# Designing a minibinder against Tim21

A methionine on a loop near the end of the target chain marked this site, flanked by a tyrosine and a proline. The target was the plant mitochondrial import inner membrane translocase subunit Tim21, from Pentapetalae, and the binder was an 85-residue miniprotein. All structures and outcomes here were computational predictions, untested by experiment.

Target sequence: MQSHKTVKGVVNVIDRIQKDLVVRVRIGSPITGYGQESRNRAARQRIPNRIFTDEDGVEHVQINFYIRGPHGAGKVSAEMFRDKVDKQWKYTYLIVEVMQPSRSQLILESYMPAPVAT

Starting binder: MTYTIKQLIRIFSMAARVFRSQGNPDEAEVAERFLRKLRKARKNGEDGVYDLNNERDFSRLSGRKSGSHASFLRLFRAFFRKLRQ

Predicted starting complex, target first:
């Protein structure tokens, strides 16, 4: 079910999130990731994901998962794409919604194409 | 800021995905409506540029729901602040 790209994506995202100062204050370290709120361990570990190639041939990986740590918990929504020029995976977006102890939204990464010169 | 139709398709496709993942289905629907019109324009060979901060461009592409444009633009700018820089 889960691909190597999804597993690598989750590990990379958690590494990025753990370095963010606000995330460290609100959620703490170490951070544990899981896929769903369920009593079933196997279902909890399944990471919701979508892998697709867009109409310009760019590969995307989209993942959503929950995190918890010593100080709080939250939800992660992330998408990465593979840049065709340098073959590097880059964030389309990386959003952490801190749910405990209080709700707030952290936008850690966002990507926009360069505008046409005016 | 101005963008080509190709760039706008990528931008609004991303916006629709973000809005749905963040529980904003009305705004996602607006983005998806933009996408349908942009994809039609691309298929018809249009190659113009558009300004995302131009309300007329947004109204023309999204149809007649001007109220939903304000909500869409607010969330869009909150998620994609680098768009203004």
């Amino acid at each position: 079910m889960q691909s190597h790209k999804t597993v690598k994506g989750v590990v990379n995202v958690i590494d990025r999130i753990q370095k963010d100062l606000v995330v460290r204050v609100r959620i703490g370290s170490p951070i544990t990731g899981y896929g769903q709120e369920s009593r079933n361990r196997a279902a909890r570990q399944r990471i919701p994901n979508r892998i697709f190639t867009d109409e310009d041939g760019v590969e995307h990986v989209q993942i959503n998962f929950y995190i918890r740590g010593p100080h709080g918990a939250g939800k992660v929504s992330a998408e990465m794409f593979r840049d065709k020029v340098d073959k590097q995976w880059k964030y389309t977006y990386l959003i952490v919604e801190v749910m405990q102890p209080s709700r707030s939204q952290l936008i850690l990464e966002s990507y926009m194409p360069a505008p046409v010169a005016t | 800021m101005t963008y080509t139709i190709k760039q706008l398709i990528r931008i609004f496709s991303m916006a629709a995905r973000v809005f749905r993942s963040q529980g904003n289905p009305d705004e996602a629907e607006v983005a998806e409506r933009f996408l349908r019109k942009l994809r039609k324009a691309r298929k018809n060979g249009e190659d113009g540029v558009y300004d995302l901060n131009n309300e007329r461009d947004f109204s023309r592409l999204s149809g007649r729901k001007s109220g939903s444009h304000a909500s869409f633009l607010r969330l869009f700018r909150a998620f994609f602040r680098k768009l203004r820089q």

The binder's first helix lay across the target's strands and, with its fourth helix, met that methionine, M112. The binder's opening strand paired with target V116, while arginines on its second helix reached target E55 and D56. Each step made one or two swaps in the template, meaning the best design so far.

Step 1. With R17->E and F79->Y, predicted binding was weaker. Binder R17, on the first helix, had formed a salt bridge with target E79, while binder F79, on the fourth, had rested against target I95, Q105 and I107. The variant could not be placed reliably. Repulsion between the glutamates was a plausible cause, though the new hydroxyl may also have mattered.

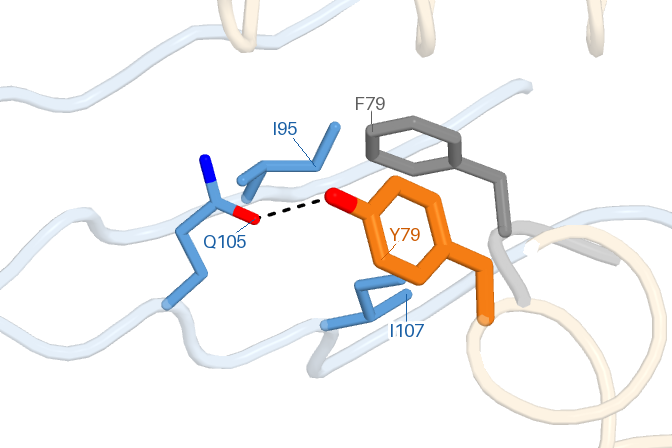
Binder F79->Y beside target I95, Q105 and I107, with the old side chain gray, the new one orange and target residues blue. Dashes in these pictures mark polar contacts in a single prediction; the text counts only contacts that most of the models share.

Step 2. The pair T2->L and Q22->N ranked lower. In the opening strand, L2 kept the backbone pairing with target V116 but lost threonine's additional hydrogen bond there and its contact with T118. On the first helix, the shorter N22 still hydrogen-bonded to target Q105 but no longer reached S77 or I95. Either loss could have contributed.

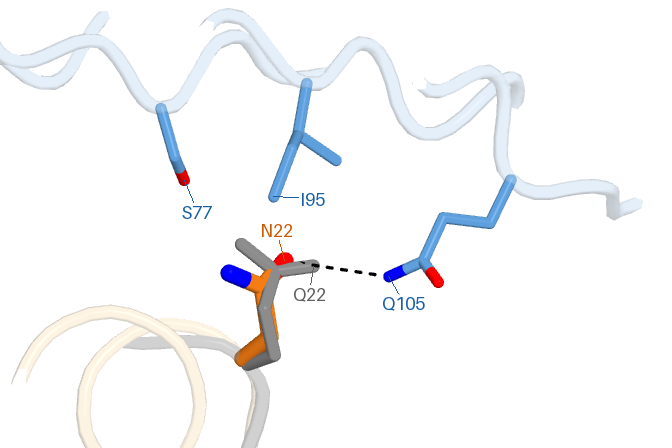
Binder Q22->N with target S77, I95 and Q105.

Step 3. Swapping R17->Q and L83->V made predicted affinity far lower. R17 had touched target F52 as well as E79, and L83, on the fourth helix, had leaned on target M112. No dependable pose emerged, so the missing charge and the shorter hydrophobic side chain both remained suspects.

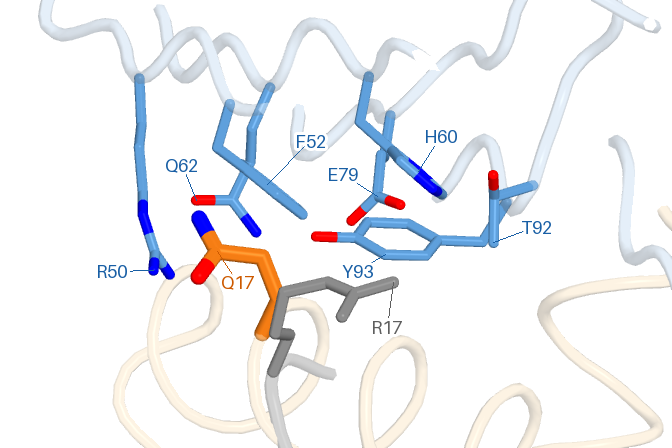
Binder R17->Q, laid onto the earlier design's pose, near target F52, E79 and Y93.

Step 4. After M14->L and R60->K, the design ranked lower. Binder M14, on the first helix, had contacted target T92, whereas R60, on the third, had no consistent partner. Branched leucine may have fitted less well than flexible methionine, but the variant's placement was uncertain and neither swap was tried alone.

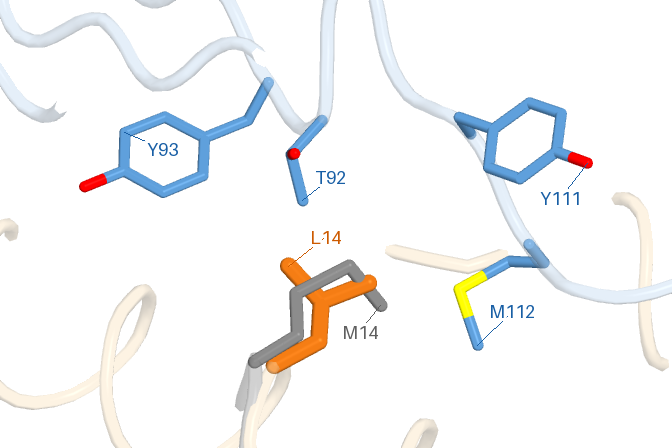
Binder M14->L among target T92, Y93, Y111 and M112.

Step 5. Predicted binding was much weaker with Q7->L and V18->I, both on the first helix. Q7 had lain against target P113 and hydrogen-bonded to the backbone of A114, and V18 had touched target Y93. Leucine's side chain could not supply that bond, and isoleucine may have crowded its site, but there was no trustworthy pose to check.

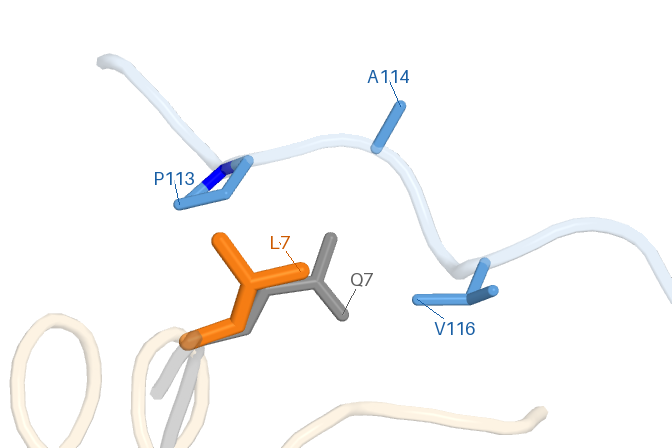
Binder Q7->L beside target P113, A114 and V116.

Step 6. The single swap R10->W ranked higher and became the template. On the first helix, W10 kept arginine's contacts with target F81 and Y111 and added H60 and P113. Its broad, rigid ring probably filled this ring-lined patch better than a flexible charged chain, outweighing the lost contact between binder F79 and target I95.

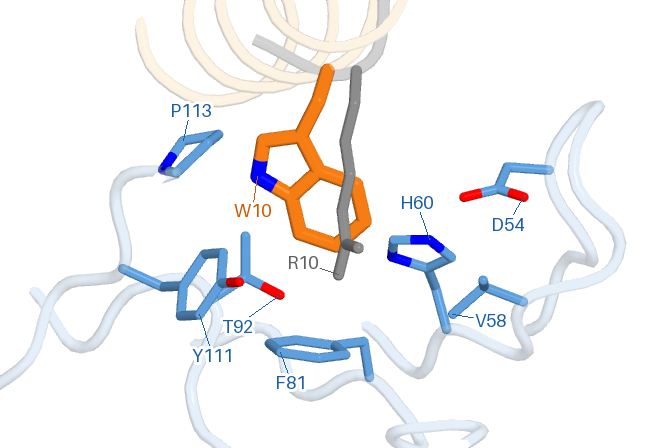
Binder R10->W among target H60, F81, T92, Y111 and P113.

Step 7. Together, R17->K and S21->I gave stronger predicted binding, and both were carried forward. K17 preserved the salt bridge to target E79 and traded F52 for Y93. A helical turn away, S21 had only grazed target S77, whereas I21 covered S77, Y93 and I95, plausibly burying more hydrophobic surface. Binder W10 gained target T92 and a hydrogen bond to the Y111 backbone, and binder M14 gained M112. In exchange, binder Q22, R42 and F79 lost their links to target S77, E55 and I107, respectively. Neither swap could be credited separately.

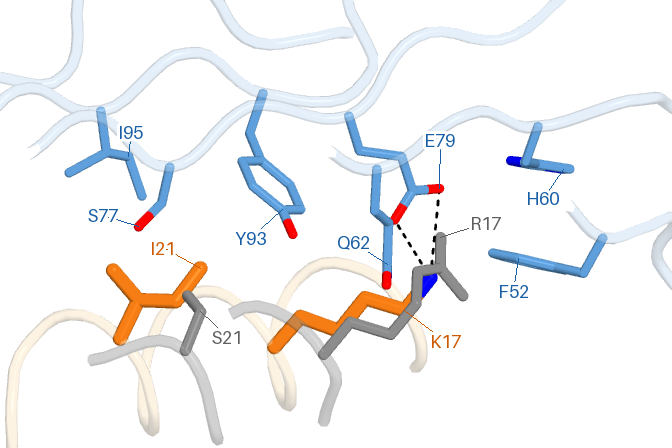
Binder R17->K and S21->I with target F52, S77, E79, Y93 and I95.

Step 8. Predicted affinity was higher with Y3->F and S62->L, so both joined the template. In the opening strand, F3 touched target P115 just as tyrosine had, and position 62, on the third helix, had no lasting target contact either way. Elsewhere, binder Q22 gained target I107, and binder F76 reached target M112 as M14 left it. Contacts at the swapped positions did not explain the gain.

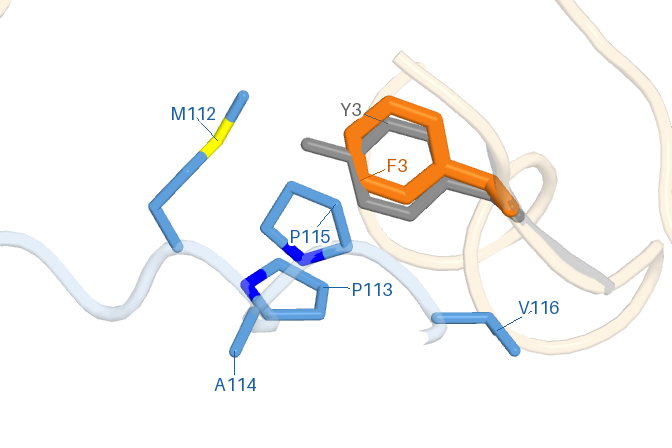
Binder Y3->F beside the target loop from M112 to V116.

Step 9. The variant carrying Q7->A and Q22->E ranked far lower. A7 still met target P113 but lost the hydrogen bond to the A114 backbone. E22 stayed against target Q105, now bonding through its own backbone, and let go of I95 and I107. The lost loop bond, a charge beside hydrophobic residues, or both may have been responsible.

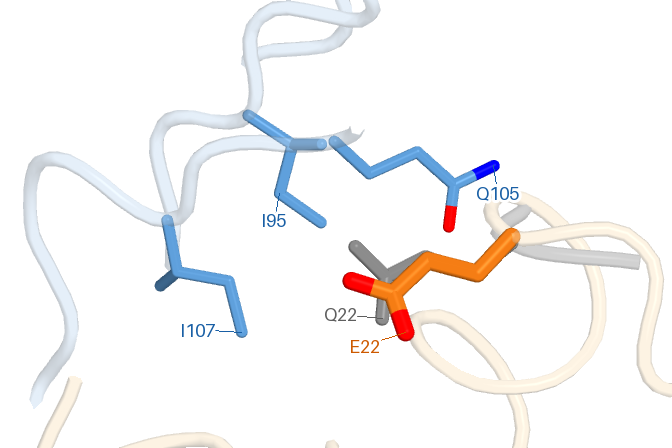
Binder Q22->E with target I95, Q105 and I107.

Step 10. Combining K17->N with L83->S left predicted binding much weaker. N17 kept target Y93 but lost the E79 salt bridge, and small, polar S83 gave up leucine's contacts with target I107 and S110. Binder W10 also lost target T92 and its bond to Y111, and Q22 its bond to Q105, suggesting a wider loosening even though binder F79 regained I107.

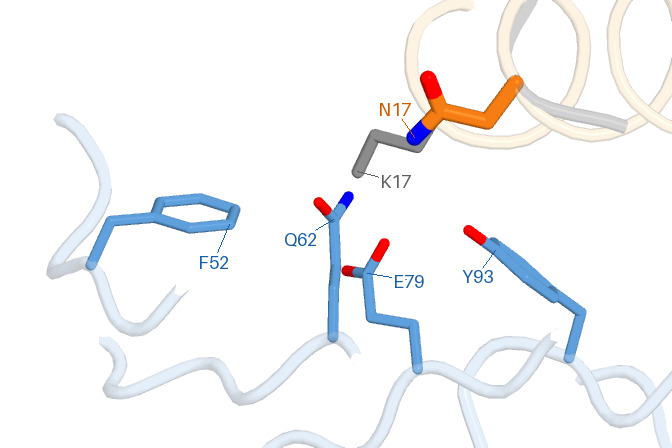
Binder K17->N near target F52, Q62, E79 and Y93.

Step 11. On its own, L83->E gave far lower predicted affinity. Glutamate touched target S110 and M112 where leucine had touched I107 and S110. Binder Q22 also lost I107, and W10 again lost T92 and its bond to Y111. A carboxylate seemed poorly suited to this largely hydrophobic surface.

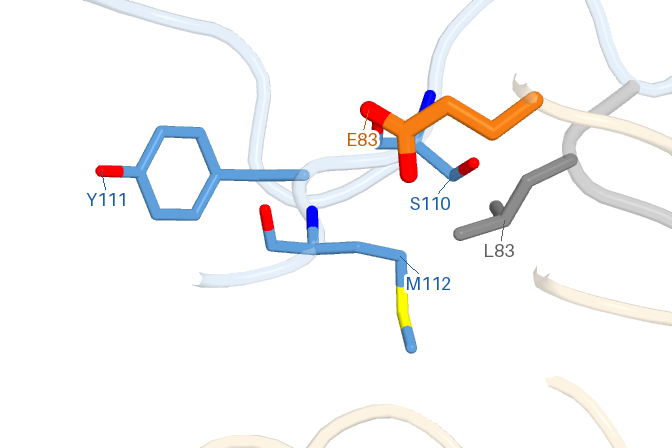
Binder L83->E near target S110, Y111 and M112, with the old binder laid onto the new pose.

Step 12. With W10->S, the design ranked far lower. Tryptophan had spanned target H60, F81, T92, Y111 and P113 and hydrogen-bonded to the Y111 backbone, while serine held on to none of them. Binder F76 also left target M112. A regained salt bridge from binder R42 to target E55 apparently could not make up for the vacated patch.

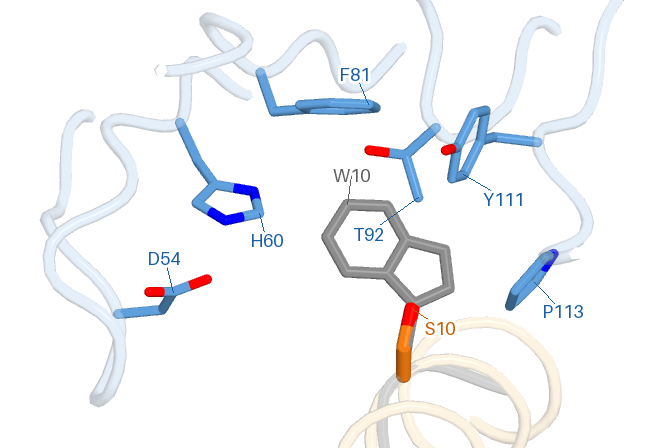
Binder W10->S among target H60, F81, T92, Y111 and P113.

Step 13. The swaps I9->Y and V18->A made predicted binding much weaker. On the first helix, I9 had merely brushed target E55, while V18 had sat against target Y93 and I95. Alanine may have left a gap there, but without a reliable pose the bulky tyrosine could not be excluded as the cause.

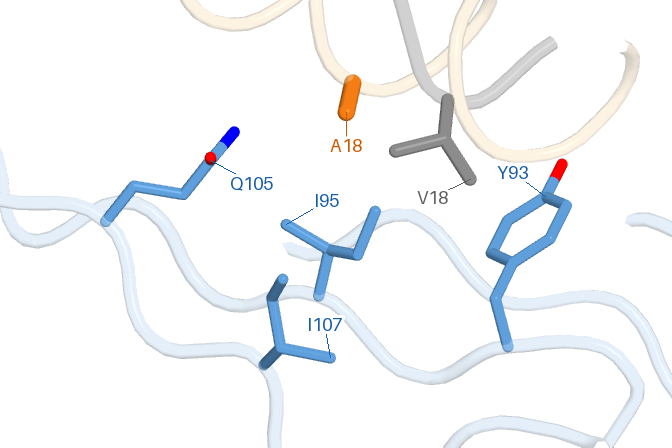
Binder V18->A with target Y93, I95, Q105 and I107.

Step 14. Predicted affinity was far lower after V18->N and L83->F. V18 had met target Y93 and I95, and L83 had met I107 and S110. The new contacts could not be established. Asparagine may have been too polar for its site, or phenylalanine too bulky for the space leucine had filled.

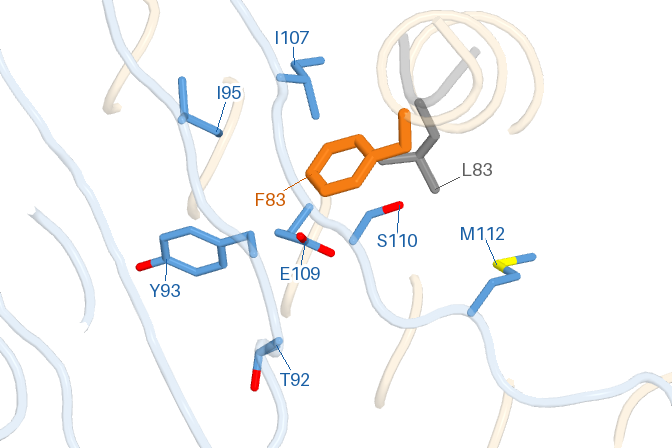
Binder L83->F near target I95, I107, S110 and M112.

Step 15. A design with V49->H and F76->D ranked far lower. On the second strand, H49 kept valine's contact with target V116. On the fourth helix, D76 lost phenylalanine's contact with target M112. Binder W10 and Q22 also lost their hydrogen bonds. Removing hydrophobic cover from M112 was a plausible explanation, though the swaps were not separated.

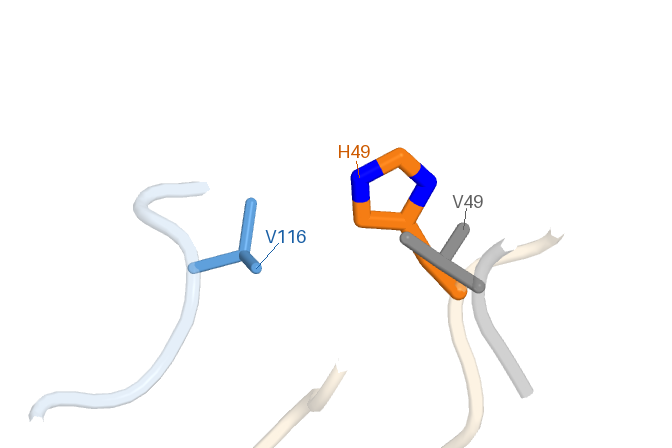
Binder V49->H beside target V116.

Step 16. With I9->V and R42->K, predicted binding was essentially unchanged, and the template stayed. V9, like isoleucine, only skimmed target E55. On the second helix, K42 kept the salt bridge to target D56 and added one to E55. Either positive side chain seemed adequate for this acidic loop.

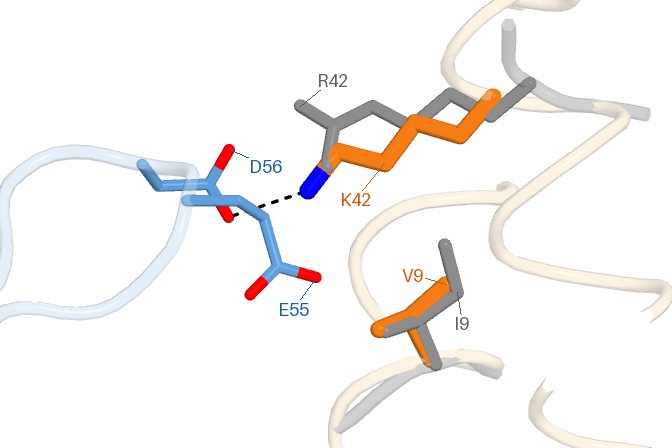
Binder R42->K and I9->V with target E55 and D56.

Step 17. The pair Q22->T and K82->F ranked about level with the template and was not kept. T22 retained target I95 and Q105, bonding to the latter through its own backbone, but lost I107. On the fourth helix, F82 settled against I107, which lysine had scarcely reached. The changes may have offset each other, or each may have mattered little.

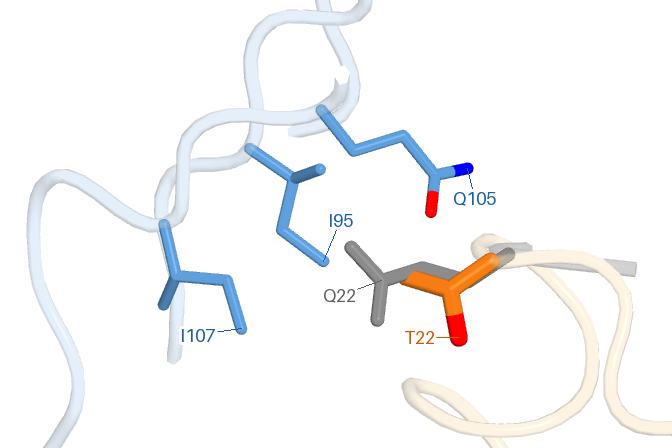
Binder Q22->T with target I95, Q105 and I107.

The best design overall was the template from step 8, which ranked far higher than the start and had a confidently predicted interface. It carried Y3->F, R10->W, R17->K, S21->I and S62->L.

Final binder: MTFTIKQLIWIFSMAAKVFRIQGNPDEAEVAERFLRKLRKARKNGEDGVYDLNNERDFSRLLGRKSGSHASFLRLFRAFFRKLRQ

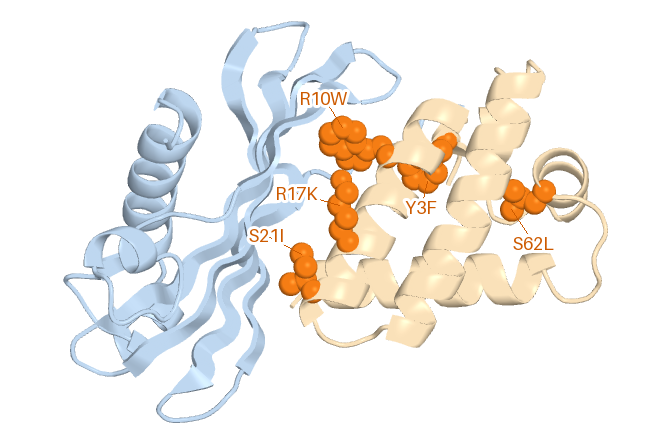
The whole final complex, with the target pale blue, the binder pale orange and side chains that differ from the start as orange spheres.

The predictions favored an interface carried by the binder's first helix. The clearest preference was for tryptophan at position 10, against target H60, F81, Y111 and P113. Paired swaps suggested, less firmly, a positive charge at 17 for target E79, valine at 18 and isoleucine at 21 over target Y93 and I95, and glutamine at 7 for the target's A114 backbone. Around these, the favored design kept its strand pairing with target V116, positive side chains at 39 and 42 facing E55 and D56, phenylalanines at 76 and 80 on M112, and leucine at 83 against I107.

The predictions most directly disfavored shrinking binder position 10 to serine and placing an acid at 83. Designs with acids at 17, 22 or 76, or a neutral residue at 17, also ranked lower, always alongside another swap. Even hydrophobic replacements at 14, 18 and 83 appeared only in lower-ranking pairs, so shape probably mattered there as well as hydrophobicity.